An arginine on one strand of the target, a bacterial DUF4307 domain-containing protein, stands out in a site that also holds a glutamate and several valines, isoleucines and threonines. The binder is a nanobody, numbered sequentially along its chain rather than by an antibody scheme. Nothing here is measured: the structures are computed, and every effect on binding is a model's judgment of the predicted interface.

Target: MHLNQRYGNARQLNWKVPAIIALALGLPWLIWSATHHSLPEIRYTLISFESDPTSTTPSIDITYEVKRRNPMVPITCTLVARDIDKNIVGEFADQIPATTTSVSTRKTRVLARSIPVNAAVIRCATT

Starting nanobody: QVQLVESGGGLVQAGGSLRLSCAASGITSKNFAMAWYRQDPGKQRALVARINFFGGINYDDSVKGRFTISRDNAKNTVHLQMNSLKPEDTAVYYCNADDLEYAELYWGQGTQVTVSS

At the start, the nanobody's CDR3 loop lies against the target's R123 and the nonpolar residues nearby, while CDR2 meets the target's E91. Each step makes a replacement in the best design so far and is compared with that design.

What does L100→V do in CDR3?

Result: Predicted affinity decreases. The leucine rests against the target's V80, I88, E91 and I122, whereas the shorter valine meets only T78 and E91, so this patch seems to need a longer reach. The binder's Y37 and R45 also lose contacts with the target's T127.

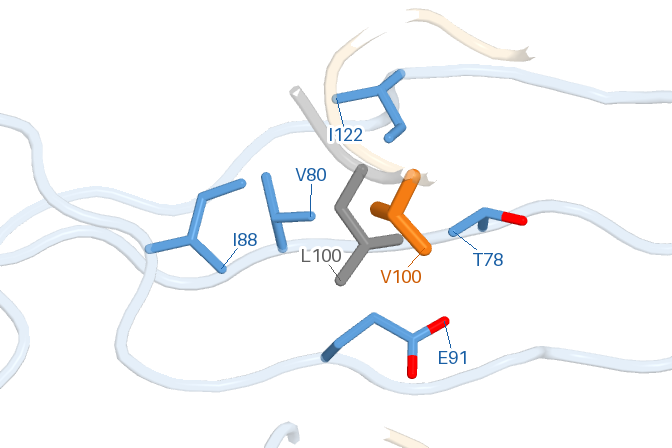
L100→V near target T78, V80, I88, E91 and I122, with the old side chain gray, the new one orange and the target's residues blue. Here and below, any dashes link polar atoms that lie close in one sampled model; some don't hold up in repeat predictions, and the text doesn't count them.

How does N52→G fare in CDR2?

Result: The modelled interaction gets weaker. The asparagine lies against the target's E91 and hydrogen bonds to it. Glycine has no side chain to do either, which probably explains the loss, though the binder's L47, D98 and L100 each give up a contact too.

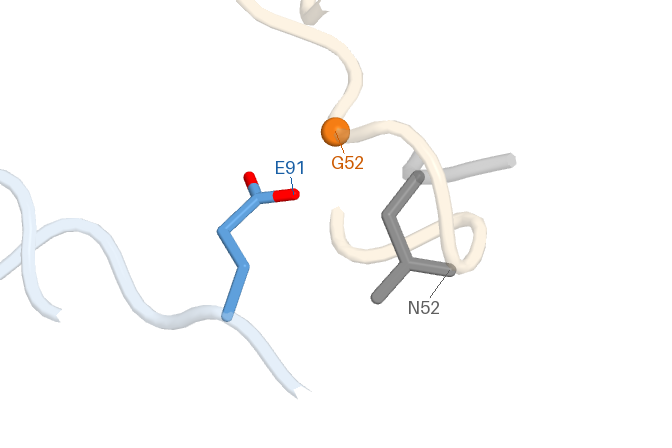
N52→G beside target E91.

What follows from A103→D in CDR3?

Result: By the model, the nanobody is far less likely to bind. The alanine touches the target's I122 and makes a backbone hydrogen bond to R123. With aspartate, the model cannot place the nanobody reliably, perhaps because a larger, charged group fits poorly against the isoleucine.

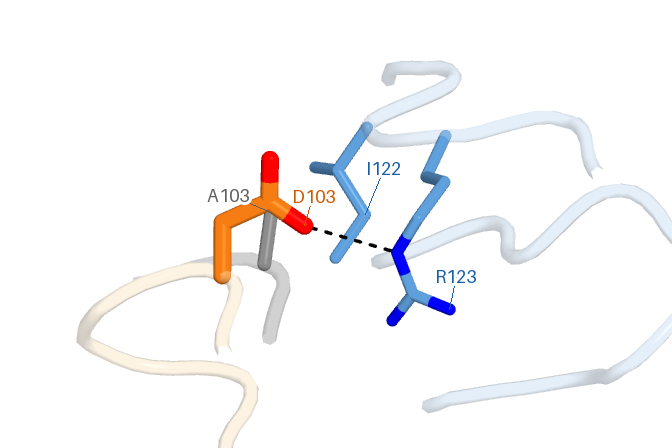
A103→D with target I122 and R123.

And D98→Y, in the same loop?

Result: Predicted affinity is much lower. The aspartate hydrogen bonds to the target's T78 and forms a salt bridge with R123. Tyrosine removes the charge and adds bulk, either of which could matter, and no dependable complex emerges.

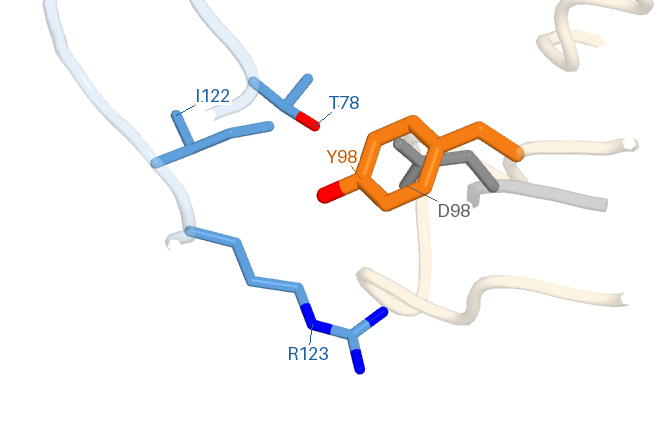
D98→Y among target T78, I122 and R123.

What happens with L105→E in CDR3?

Result: This design comes out behind in the prediction. Like leucine, the glutamate lies against the target's R123, and it adds a salt bridge. Elsewhere, however, the binder's N52 loses its hydrogen bond to the target's E91, which may offset the new charge pair.

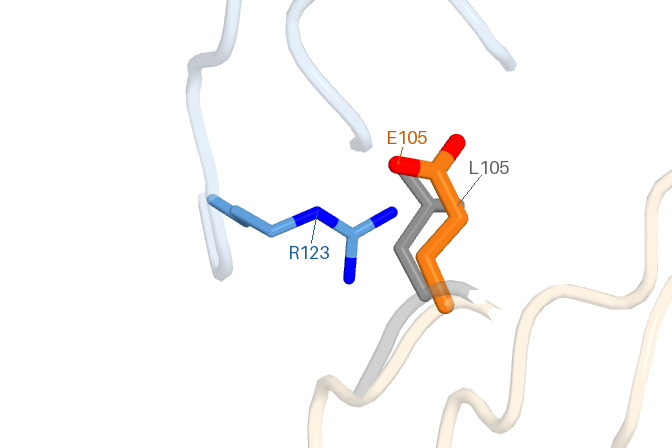
L105→E next to target R123.

How about L105→F at that position?

Result: The modelled interaction gets much weaker. Leucine fits against the target's R123, but with phenylalanine the binding geometry becomes uncertain. A rigid ring may be too bulky for this spot.

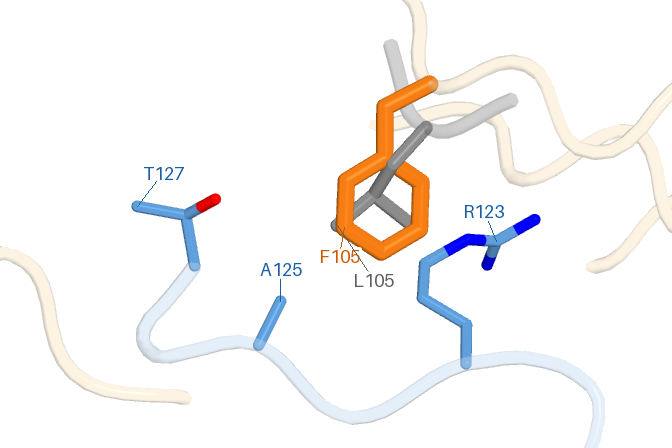
L105→F with target R123, A125 and T127.

What is the effect of F54→W in CDR2?

Result: Predicted affinity increases. The phenylalanine covers the target's V89, G90 and R113, and tryptophan keeps those contacts while extending to I88 and E91. Its broader ring plausibly suits a stretch where the target's glycine leaves the backbone exposed. This becomes the best design so far.

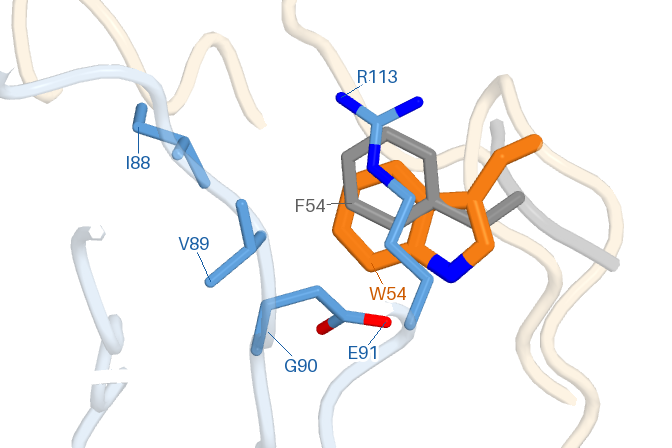
F54→W against target I88, V89, G90, E91 and R113.

What does L105→E do with W54 in place?

Result: The design comes out ahead in the prediction, and E105 is carried forward with W54. Glutamate again keeps leucine's contact with the target's R123 and adds a salt bridge. This time the binder's N52 retains its hydrogen bond, although its R45 loses a backbone hydrogen bond to the target's T127. The same replacement fell behind earlier, so the value of the charge pair appears to depend on the rest of the interface.

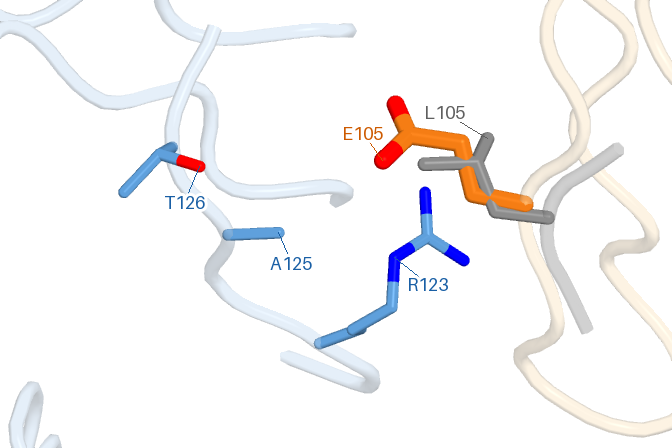
L105→E near target R123, A125 and T126.

How does A33→K play out in CDR1?

Result: Predicted affinity decreases sharply. The alanine only grazes the target's E91. Lysine could in principle pair with that glutamate, but the model finds no convincing arrangement. A long cation may crowd the binder's R50 and N52, which already engage E91.

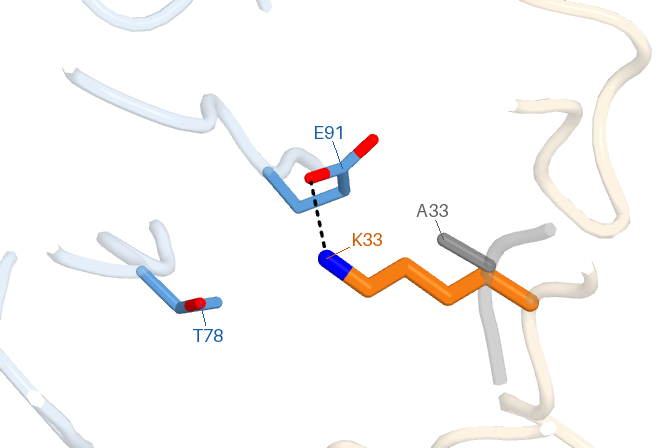
A33→K with target T78 and E91.

What comes of D98→S in CDR3?

Result: The nanobody is much less likely to bind, by the model. Aspartate touches and hydrogen bonds to the target's T78 and pairs with R123, while serine holds no lasting contact. A new backbone hydrogen bond between the binder's L47 and the target's Q95 does not compensate. Both a small and a large neutral residue do poorly here, which points to the carboxylate as the important feature.

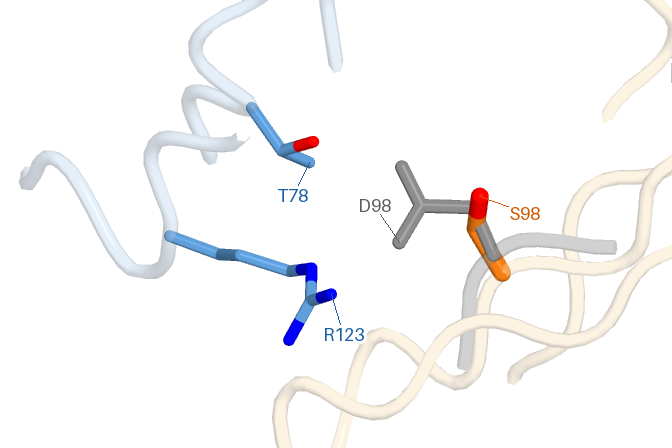
D98→S beside target T78 and R123.

What does A103→D do in the design carrying W54 and E105?

Result: Predicted affinity is again far lower. Alanine's contact with the target's I122 and its backbone bond to R123 give way to a complex the model cannot settle on. Being near an arginine is apparently not enough to make a position suit an acid.

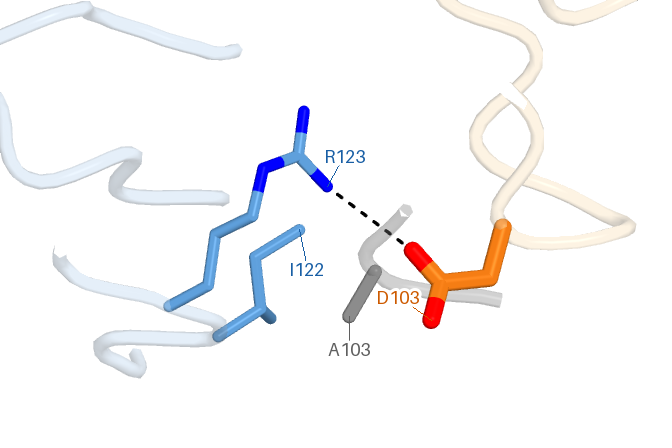
A103→D near target I122 and R123.

How does L100→F fare in CDR3?

Result: The design falls far behind in the prediction. Leucine nestles among the target's V80, I88, E91 and I122, but phenylalanine yields no trustworthy placement. Both are hydrophobic, so size and shape probably make the difference.

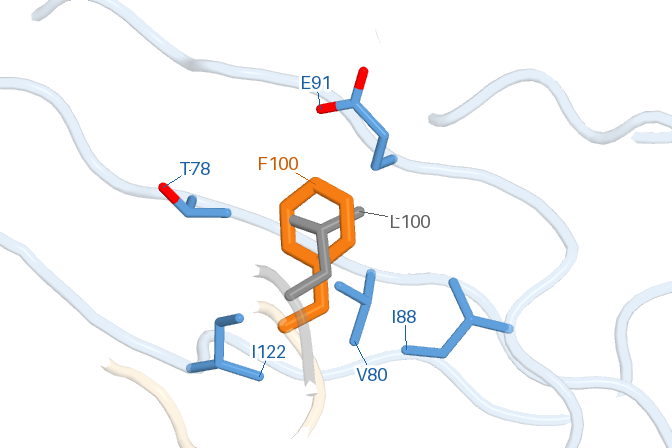
L100→F among target T78, V80, I88, E91 and I122.

What about F53→Y in CDR2?

Result: The modelled interaction gets weaker. Phenylalanine only brushes the target's I88 and R113, and tyrosine gains a hydrogen bond to R113. The contacts do not explain the decline, and they show that an extra hydrogen bond need not improve a prediction.

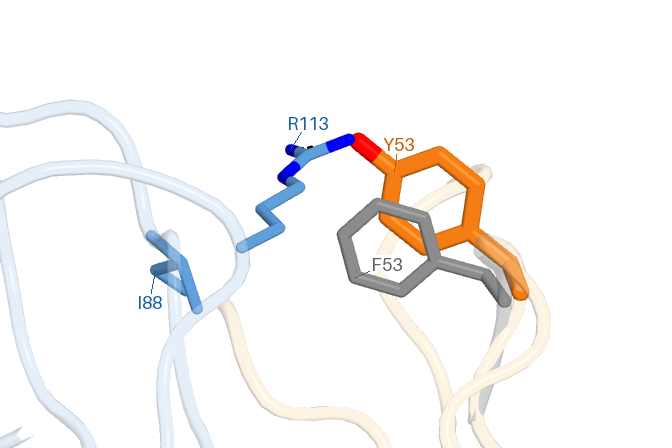
F53→Y with target I88 and R113.

What happens with D99→N in CDR3?

Result: Predicted affinity is lower. The aspartate has marginal contact with the target's R123, and the asparagine equally little with I122. The binder's L47 gains a backbone hydrogen bond to the target's Q95. These changes offer no clear cause, though removing a negative charge near R123 may weaken a longer-range attraction.

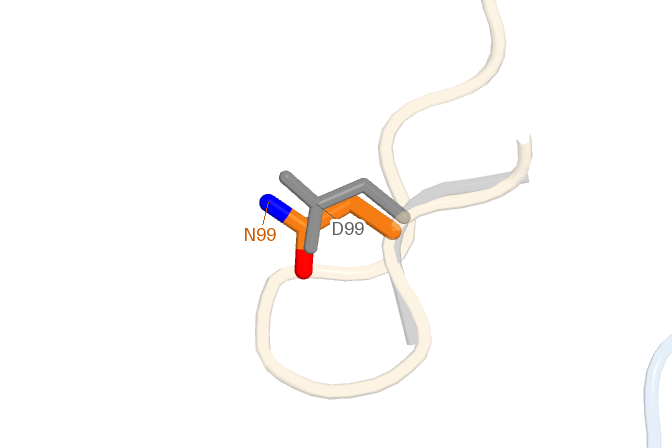
D99→N, with no target residue close enough to be drawn.

What does L100→V do alongside W54 and E105?

Result: Predicted affinity drops steeply. Leucine still spans the target's V80, I88, E91 and I122, and with valine the model now offers no reliable complex. With both a smaller and a larger side chain falling behind, leucine seems closely matched to this patch.

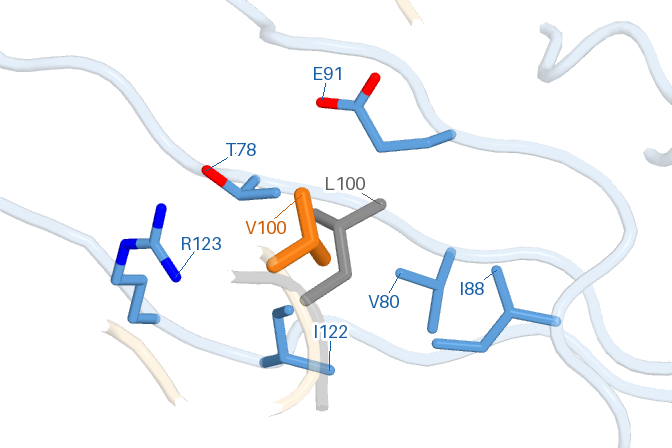
L100→V among target T78, V80, I88, E91, I122 and R123.

What follows from E104→K in CDR3?

Result: By the model, binding is less likely. Glutamate and lysine both skim the target's R123, and the binder's F53 gains a contact with the target's R113. Direct contacts explain little, but reversing the charge near an arginine could turn attraction into repulsion.

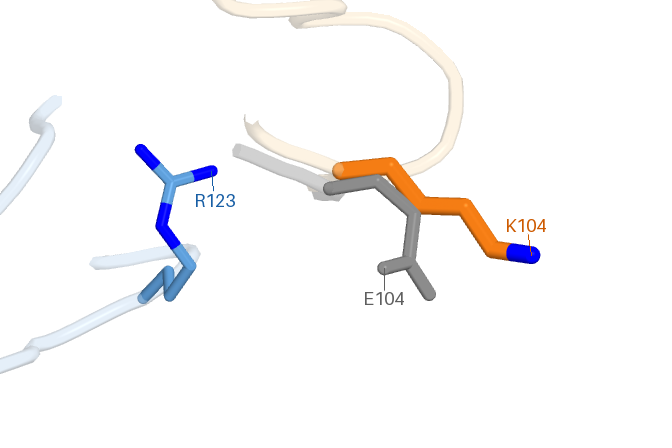
E104→K near target R123.

And E104→Q at the same position?

Result: This design comes out behind in the prediction. Glutamine has the same faint contact with the target's R123 as glutamate and nearly the same shape. That suggests the loss of negative charge matters in itself, which would fit the lysine result too.

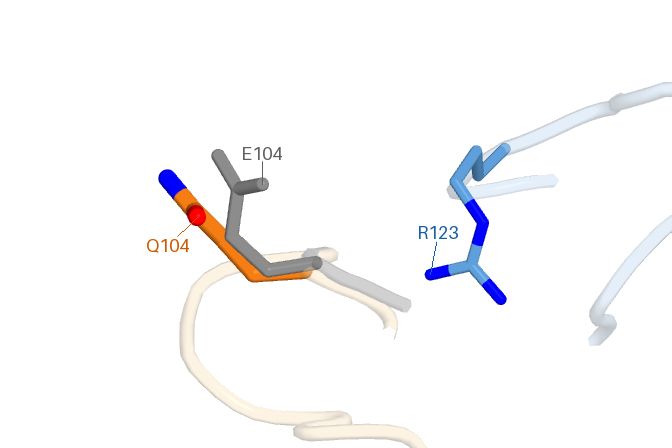
E104→Q near target R123.

The best design overall carries F54→W/L105→E. Its modelled interface is confident, and its predicted affinity is much higher than that of the starting nanobody.

Final nanobody: QVQLVESGGGLVQAGGSLRLSCAASGITSKNFAMAWYRQDPGKQRALVARINFWGGINYDDSVKGRFTISRDNAKNTVHLQMNSLKPEDTAVYYCNADDLEYAEEYWGQGTQVTVSS

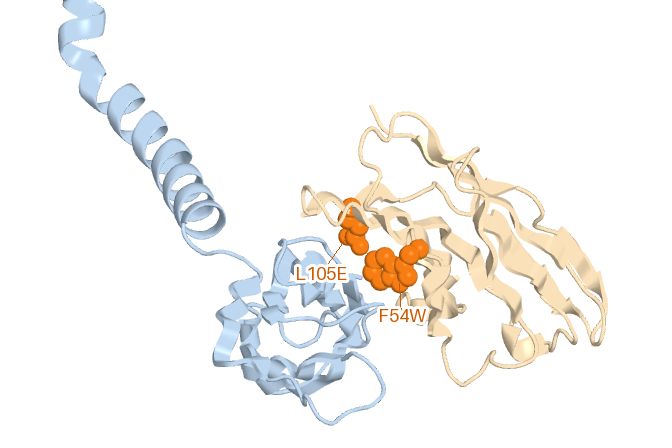
The whole final complex, with the target pale blue, the binder pale orange and the side chains that differ from the start as orange spheres.

Around the target's R123, the predictions favor acids at particular CDR3 positions. D98 forms a salt bridge with it and hydrogen bonds to the target's T78, and E105 adds a second salt bridge, a gain seen only alongside W54. The binder's D99 and E104 seem best left acidic despite their slight contact. Against the target's nonpolar residues, fit appears to count most: leucine at binder position 100, and the small alanine at 103 beside I122.

In CDR2, the predictions favor a broad tryptophan at 54 over the target's I88 to E91 and R113, and an asparagine at 52 to hydrogen bond with E91, which the binder's R50 also pairs with. The framework's Y37, Q44, R45 and L47 extend the interface to the target's M72, P74, Q95 and T127, but no step tests them.

The predictions argue most strongly against neutralizing D98, resizing L100, or placing aspartate at 103, phenylalanine at 105 or lysine at 33. They also disfavor glycine at 52, tyrosine at 53 and removing the negative charge at 99 or 104.